# Mutating a minibinder against a chalcone isomerase domain-containing protein

The target is a chalcone isomerase domain-containing protein from Alteromonadaceae.

Target sequence: MFKAMALASILLAFSSQAETQMQLVGNAKLQVLFWPIYTVSLHSPDGRYQQNRYPMELTIDYLRKIKRDKLLEATEDEWQRLGVCEQAPCEQWLAELSQLWPDLKKGDQLKLVAESANQGQFYLNGKLLGSLEDKLFSQHFLGIWLSEDSRFPKQQRKLIGAN

Starting minibinder: QELTEEEREEAEYIIRIGVMVFGDDPKELEAFKEEFKKFLKEKGFSDEVIREKMRLLEEMAKKQ

The two are predicted to dock like this:
């Protein structure tokens, strides 16, 4: 009676695949003159962008090394330009980010999973670095790329799937 | 040639990011300076504007 062997093992692999996969909304490349710095991609459950609709995923694929302090400096500069720091605790947020973010190497992927306007989780190459939850944190961080006042309006349009 | 406000903001952002990214390596910084100068010439800016933007680049690079 050898007919009861091993067939049940294969069926267990499929049950975990029922969850909704995130769909690409758009992507863009940041380039300084002819030097590529990173590509950035936006994902959502239906592949469409609507302002203030969550969840969203922002993925940054670095095409060169970038030191952590430079990531923090760039983030602070953009938040100050956008007026965020007059309405939100940017100093506190930057201090928390400094504890999460490493120096990045060429080929590293930094991802923010924004579950709401207030809460986001950072991943490095698929590994959780940590989360930050505070009033409008994810909205203001995403706003660096997705706001109509973004420093790179062509990239912003590509990210949200507009042309 | 006169810079539009948008061209001015773009040029100054290129300086800021280029110094931030390349400023710690003298060879990379030199390459960036040469390419930025070429970019300004290709845009058709006057020699006076180019000198002004190169001075701003130098000042920001010293602060790093």
């Amino acid at each position: 009676m050898f007919k009861a062997m091993a067939l049940a093992s294969i069926l267990l692999a499929f049950s975990s695949q029922a969850e909704t996969q995130m769909q690409l909304v758009g992507n863009a490349k940041l380039q300084v003159l002819f030097w590529p710095i990173y590509t950035v991609s936006l994902h959502s459950p239906d592949g469409r962008y609507q302002q203030n609709r969550y969840p969203m995923e922002l993925t940054i694929d670095y095409l060169r090394k970038i030191k952590r302090d430079k990531l923090l400096e760039a983030t602070e500069d953009e938040w100050q330009r956008l007026g965020v720091c007059e309405q939100a605790p940017c100093e506190q947020w930057l201090a928390e980010l400094s504890q999460l973010w490493p120096d990045l190497k060429k080929g590293d992927q930094l991802k923010l999973v924004a579950e709401s306007a207030n809460q986001g989780q950072f991943y490095l190459n698929g590994k959780l670095l940590g989360s930050l939850e505070d009033k409008l944190f994810s909205q203001h961080f995403l706003g660096i790329w997705l706001s109509e006042d973004s420093r790179f309006p062509k990239q912003q349009r590509k990210l949200i799937g507009a042309n | 040639q006169e810079l539009t406000e948008e061209e001015r903001e773009e040029a100054e952002y290129i300086i800021r990011i280029g110094v931030m990214v390349f400023g710690d390596d003298p060879k990379e910084l030199e390459a960036f300076k040469e390419e930025f100068k070429k970019f300004l010439k290709e845009k058709g800016f006057s020699d006076e504007v180019i000198r002004e933007k190169m001075r701003l680049l130098e000042e920001m690079a010293k602060k790093q």

Every structure here is a model, and every verdict on binding is a prediction drawn from the modelled interface rather than a measurement.

## F32Y

What does F32Y, in the binder's second helix, do to the starting design?

The modelled interface is essentially unchanged, so the starting design remains the current lead. Phenylalanine lies against the target's L33 and W35, and tyrosine keeps both while also reaching V32. The shared aromatic ring probably does the work, with the hydroxyl adding little.

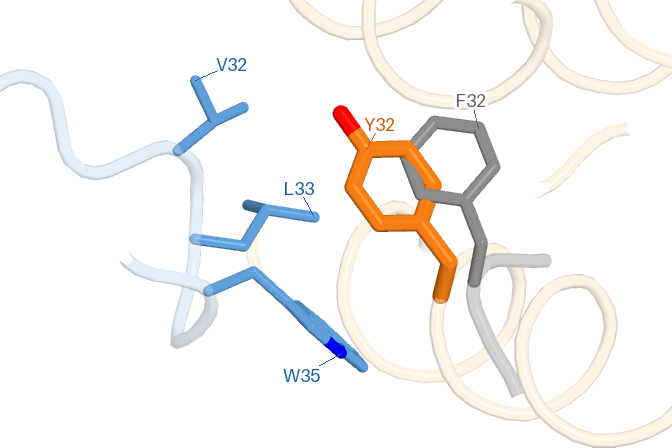
F32Y beside target V32, L33 and W35, with the old side chain in gray, the new one in orange and target residues in blue. Dashes in these pictures mark polar contacts in a single prediction; the discussion ignores those that don't recur across predictions.

## E35L

How does the binder fare with E35L, also in helix 2?

The mutant underperforms in silico and is set aside. The glutamate rests against the target's F34 and W35, an aromatic pair that might seem to suit leucine. However, the mutant cannot be placed on the target with confidence, so its contacts offer no explanation.

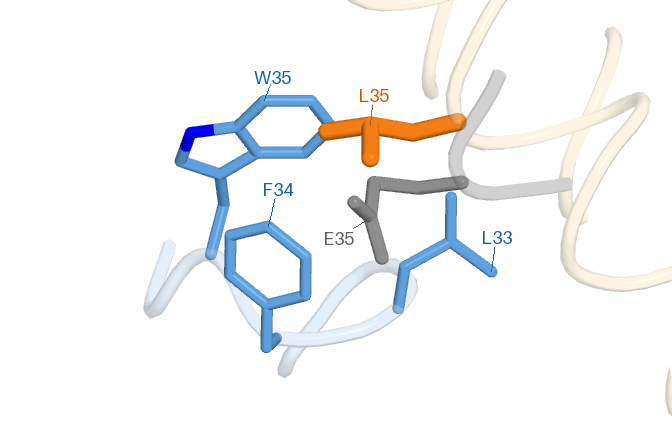
E35L with target L33, F34 and W35.

## M20W

What follows from M20W in helix 1?

The result is a predicted gain, and this mutant becomes the current lead. Methionine touches the target's K70, E73 and A74. Tryptophan gives up E73, reaches I66 and hydrogen-bonds to the backbone of K70. Its broad ring and NH donor plausibly suit a site offering both nonpolar surface and a backbone carbonyl.

Elsewhere, binder I14 meets target V32, binder I17 meets target F152, and binder R16 trades its salt bridge with target D77 for contact with R151.

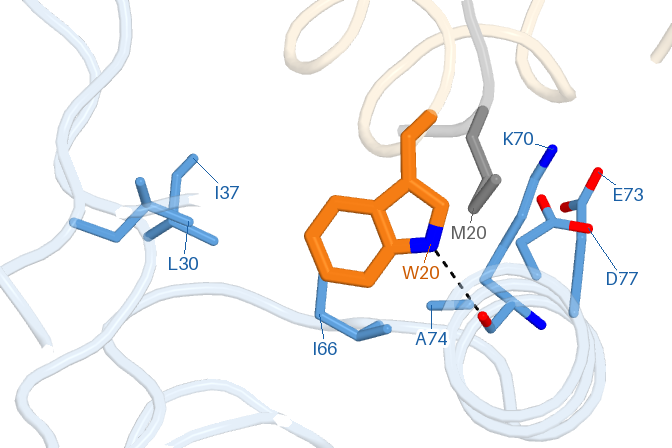
M20W among target L30, I37, I66, K70, E73, A74 and D77.

## R16Q

Does R16Q, in helix 1, change the prediction?

It is computed to be neutral and is not kept. Binder R16 sits against the target's R151, putting like charges close together. Glutamine replaces that pairing with a hydrogen bond. The apparently friendlier chemistry brings no advantage, suggesting that the repulsion costs little.

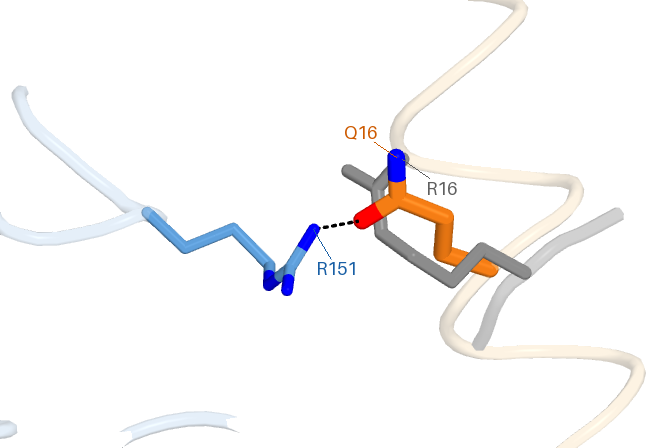
R16Q next to target R151.

## F22V and A31G

What happens when F22V in helix 1 accompanies A31G in helix 2?

The modelled interface deteriorates sharply, and the current lead stays. Binder F22 spans the target's V32, W35 and R64, whereas valine holds no lasting contact. Position 31 only grazes target W35 as either alanine or glycine. Contacts of binder I14 with target V32 and binder D24 with target K70 also go, as does the W20 hydrogen bond.

Valine may be too short, and glycine may loosen its helix, but this mutant cannot separate the effects.

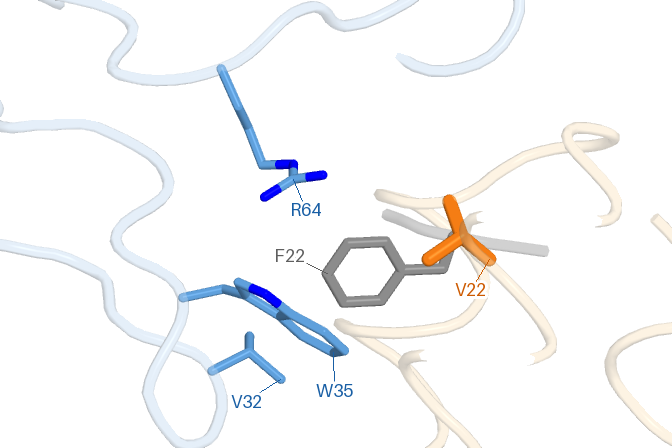
F22V with target V32, W35 and R64.

## V21F

How does helix 1 respond to V21F?

A large predicted loss rules the mutant out. Valine nestles against the target's I37 and R64. Phenylalanine keeps I37 and reaches L30 and Y38, but leaves R64. Although binder F32 picks up target V32, binder I14 loses it, and the W20 hydrogen bond and D24 packing at target K70 disappear. The ring probably takes up too much room for its neighbors to stay seated.

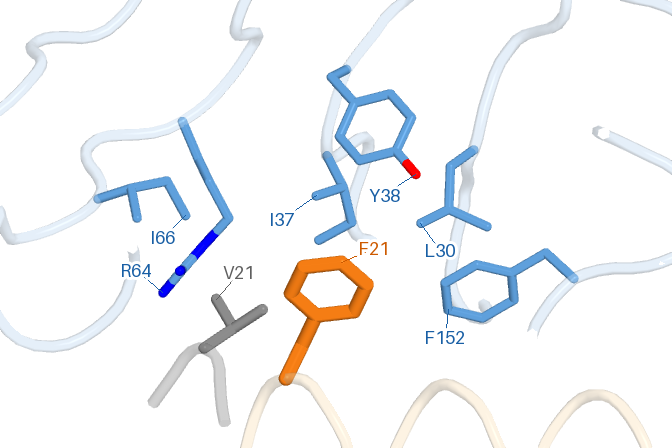
V21F among target L30, I37, Y38, R64, I66 and F152.

## Q64S

What is the effect of Q64S at the binder's C-terminus?

The mutant is level with the current lead in silico and is not adopted. Glutamine hydrogen-bonds to the target's K70, while the shorter serine scarcely reaches it. A bond made from a chain end, probably mobile and exposed to water, seems to be worth little.

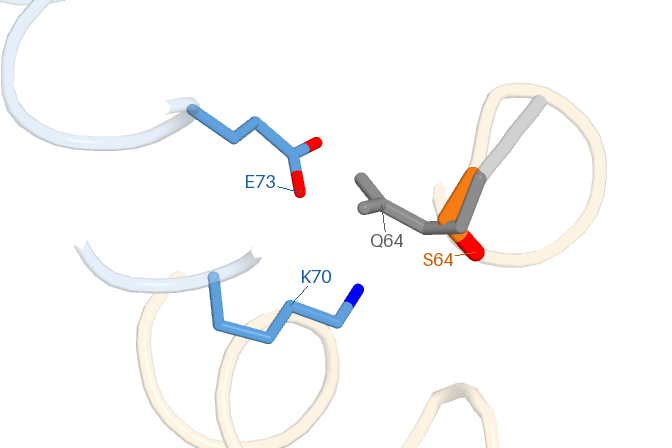
Q64S near target K70 and E73.

## W20P, D24R and F39Y

How do W20P in helix 1, D24R in the following loop and F39Y in helix 2 fare together?

The combination is computed to be strongly unfavorable and is discarded. Proline merely brushes the target's K70, giving up tryptophan's packing and hydrogen bond. Position 24 swaps a salt bridge with target K70 for one with E73, and position 39 stays on target L33. Binder I14 and R16 lose their packing against target V32 and R151, respectively.

Proline is a plausible culprit, since it removes a large ring and tends to disrupt helices, but it is not tested alone.

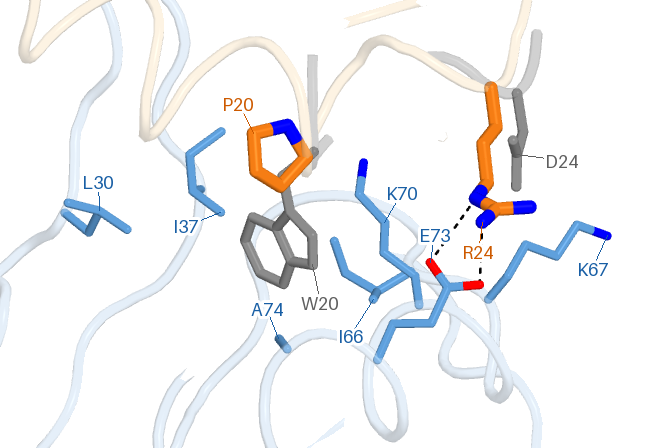
W20P and D24R with target L30, I37, I66, K67, K70, E73 and A74.

## Y13F and F22E

What comes of pairing Y13F and F22E in helix 1?

This mutant falls far behind in silico, leaving the current lead in place. Position 13 touches the target's F152 with either ring. Glutamate at 22 replaces packing on target V32, W35 and R64 with a hydrogen bond to W35 and a salt bridge to R64.

Meanwhile, binder E28 loses its own bridge to target R64, binder E35 leaves target F34, and binder D24 packs less against target K70, although binder I17 gains target I37. The new charge may compete with E28 while sacrificing nonpolar cover, though Y13F could contribute too.

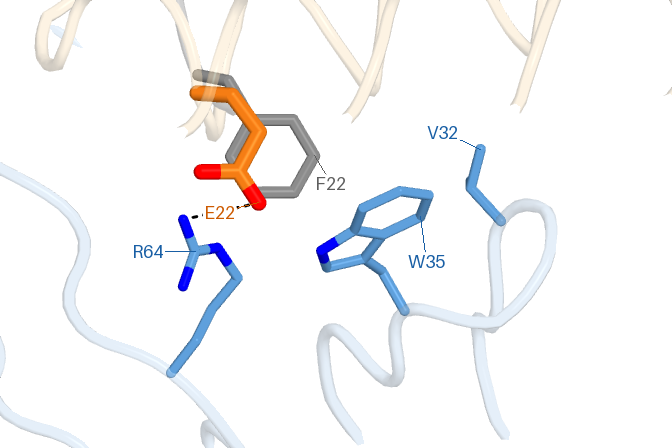
F22E with target V32, W35 and R64.

## L3M and Y13K

What do L3M, in the N-terminal loop, and Y13K, in helix 1, do together?

The modelled interface improves, and both mutations pass into the current lead. Position 3 has no stable contact with the target before or after. Lysine at 13 lies against the target's F152 as tyrosine does, presumably using its hydrocarbon stem. The contacts do not explain the gain, and neither mutation can claim it alone.

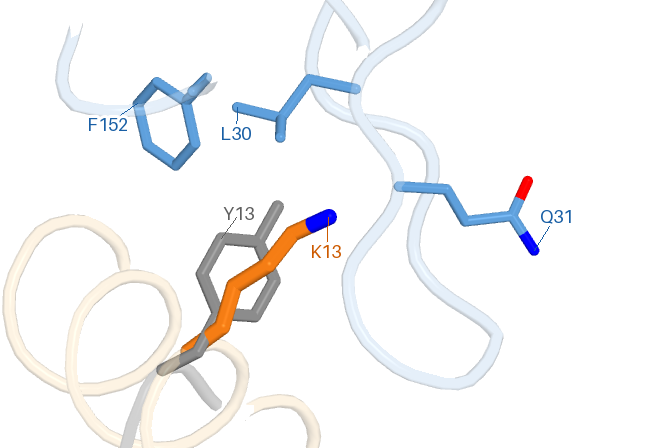
Y13K with target L30, Q31 and F152.

## I17L, E35A and F39Y

Where does I17L in helix 1, combined with E35A and F39Y in helix 2, leave the design?

Predicted binding holds steady, and none of the mutations is taken up here. Leucine keeps isoleucine's contacts with target L30, V32 and F152, alanine still meets target F34 and W35, and tyrosine stays on target L33. Binder F32 also gains target V32. Much the same surface is covered, which fits the outcome, although opposing effects could cancel.

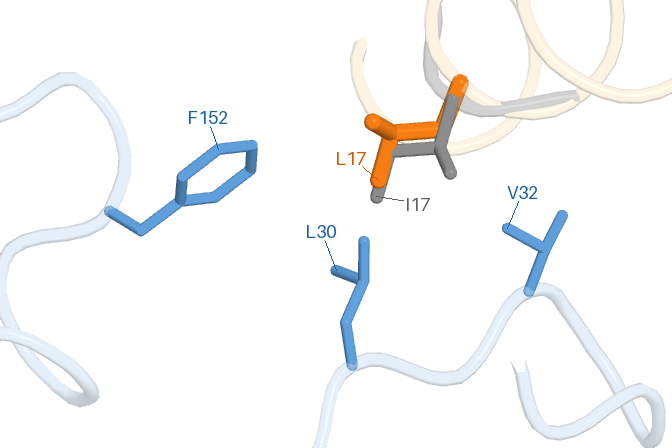
I17L with target L30, V32 and F152.

## I17L, F22L and A61V

What if I17L instead joins F22L in helix 1 and A61V in helix 3?

The mutant outperforms the current lead in silico and replaces it, carrying all three mutations forward. Leucine at 17 adds the target's I37 to L30, V32 and F152. Leucine at 22 retains target W35 but releases V32 and R64, and position 61 has no steady partner as either residue.

Nearby, binder V21 gains a backbone hydrogen bond to target R64, binder A31 settles against target W35, and binder F32 meets target V32. The helices may sit more snugly as a whole, but no single mutation can be credited.

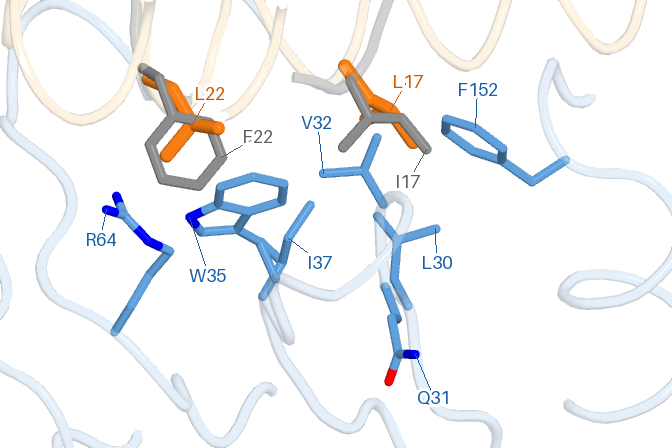
I17L and F22L among target L30, Q31, V32, W35, I37, R64 and F152.

## R16L, F32M and E35R

How does the binder take R16L in helix 1 with F32M and E35R in helix 2?

The predicted loss is large, and the set is dropped. Leucine at 16 touches the target's R151 without the charge repulsion, and arginine at 35 stays on target F34 and W35. Methionine at 32, however, keeps only W35 of the target's V32, L33 and W35.

Binder W20 loses target I66, and binder V21 loses its hydrogen bond to target R64. New contacts appear, binder K13 with target L30 and a salt bridge from binder E6 to target K154, but evidently do not compensate. Any of the mutations could share the blame.

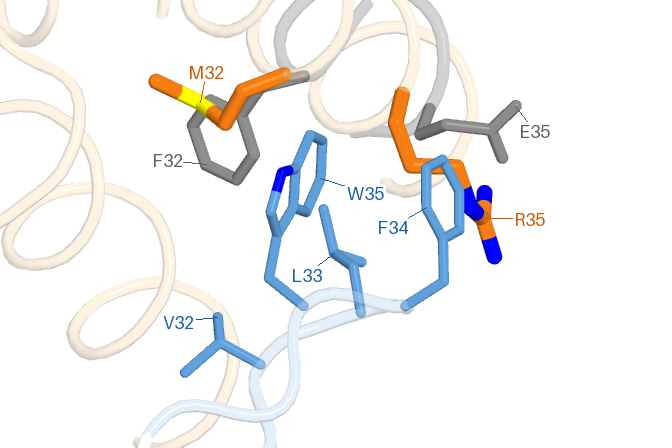
E35R and F32M with target V32, L33, F34 and W35.

## F32M

What does F32M do by itself in helix 2?

On its own it is computed to be unfavorable, so phenylalanine stays. Methionine holds the target's L33 and W35 but misses V32. Since tyrosine is tolerated here, a flat, rigid ring seems to fit better than a flexible chain. The loss is smaller than in the triple mutant, suggesting that R16L, E35R or both add to the cost there.

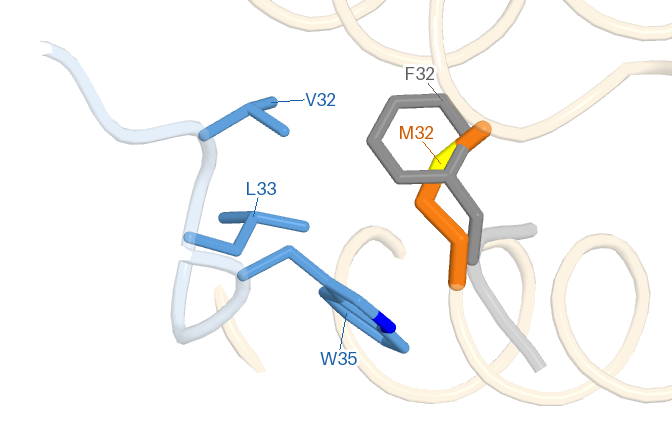
F32M with target V32, L33 and W35.

## I14W

What does I14W bring to helix 1?

The modelled interface deteriorates, and isoleucine is retained. Isoleucine touches the target's L33, and tryptophan adds V32, while binder F36 also reaches target L33. Yet binder V21 loses its backbone hydrogen bond to target R64. The bulky ring may nudge the helix out of position, costing more than the extra contact returns.

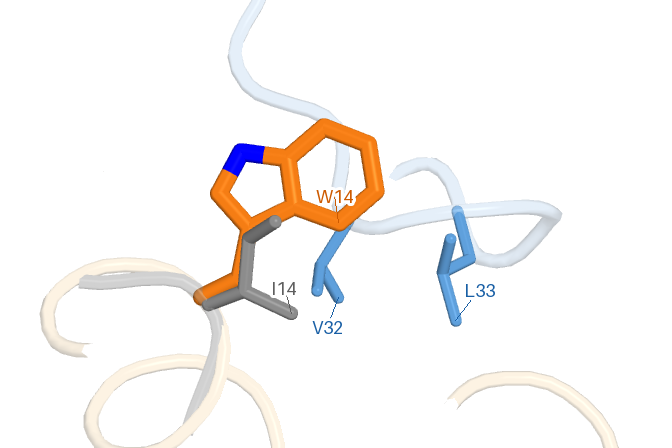
I14W beside target V32 and L33.

## L22I and D24Y

How do L22I, at the end of helix 1, and D24Y, in the adjoining loop, compare with the current lead?

They underperform badly in silico and are not kept. Isoleucine meets the target's W35 just as leucine does. Tyrosine forfeits aspartate's salt bridge with target K70 and only skims R64, K65 and K70. Losing a negative charge beside these basic residues is a likely cost, though isoleucine's branching near the backbone may also strain the helix.

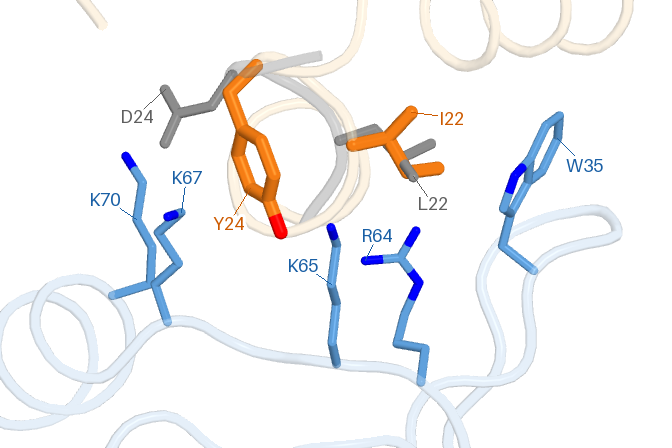
D24Y and L22I with target W35, R64, K65, K67 and K70.

## E35A

What is the outcome of E35A alone in helix 2?

The prediction hardly moves, so the current lead keeps its glutamate. Alanine lets go of the target's F34 but still touches W35. Neither the charge nor the F34 contact appears essential, which suggests that the earlier loss with leucine reflects something leucine introduces, perhaps its shape.

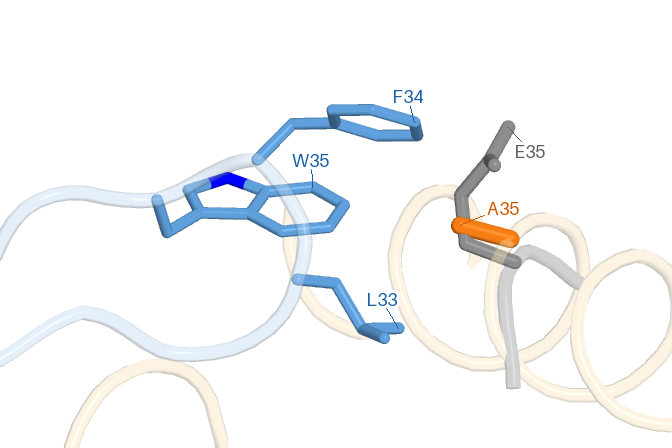
E35A with target L33, F34 and W35.

## I14M, L17M and E35F

What results from I14M and L17M in helix 1 together with E35F in helix 2?

The trio is computed to be highly unfavorable, and the current lead stands. Methionine at 14 adds the target's V32 to L33, methionine at 17 keeps target L30, V32, I37 and F152, and phenylalanine stays on target F34 and W35. Binder K13 also reaches target R151. With these contacts preserved or extended, the reason for the loss is unclear; flexible methionines and crowding at 35 are both possibilities.

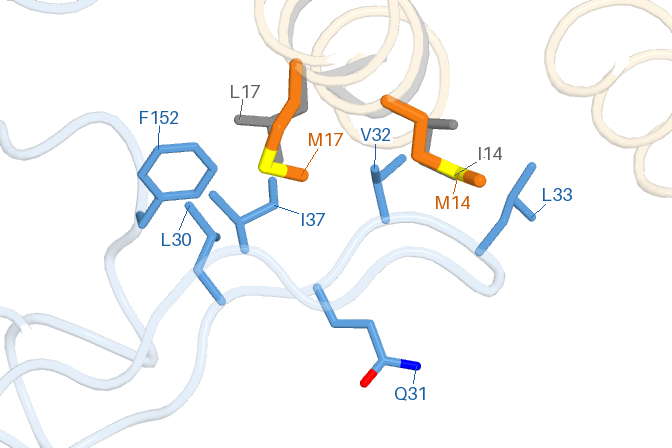
L17M and I14M among target L30, Q31, V32, L33, I37 and F152.

## The resulting design

The best design carries L3M, Y13K, I17L, M20W, F22L and A61V. It far outperforms the starting design in silico, and its interface is modelled with confidence.

Final sequence: QEMTEEEREEAEKIIRLGVWVLGDDPKELEAFKEEFKKFLKEKGFSDEVIREKMRLLEEMVKKQ

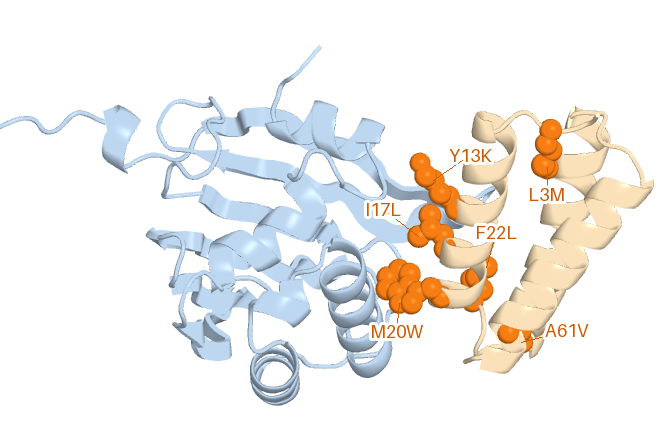
The whole final complex, with the target in pale blue, the binder in pale orange and side chains that differ from the start as orange spheres.

## What this target wants from a binder

The predictions favor well-fitted nonpolar side chains over the target's strand and loop residues from L30 to I37. Binder I14, L17, V21, L22, A31, F32 and F39 cover this stretch. Position 32 does best with an aromatic ring, and position 21 with compact valine rather than phenylalanine. Phenylalanine and leucine at 22 both appear in leading designs, while valine, glutamate and isoleucine appear only in poorly performing combinations.

At position 20, the models favor tryptophan, which lies against target I66, K70 and A74 and hydrogen-bonds to the K70 backbone. It is the only mutation that yields a predicted gain by itself. Acidic binder residues D24 and E28 pair with target K70 and R64 and seem worth keeping, although neither is tested alone. Glutamine at 16, alanine at 35 and serine at 64 are tolerated without benefit.

The predictions argue against large rings at binder positions 14 and 21, methionine at 32 and leucine at 35. With less certainty, they also disfavor proline at 20, loss of the acid at 24, and arginine or phenylalanine at 35. Throughout, an added contact is no guarantee of a predicted gain, especially when it comes at the expense of neighboring ones.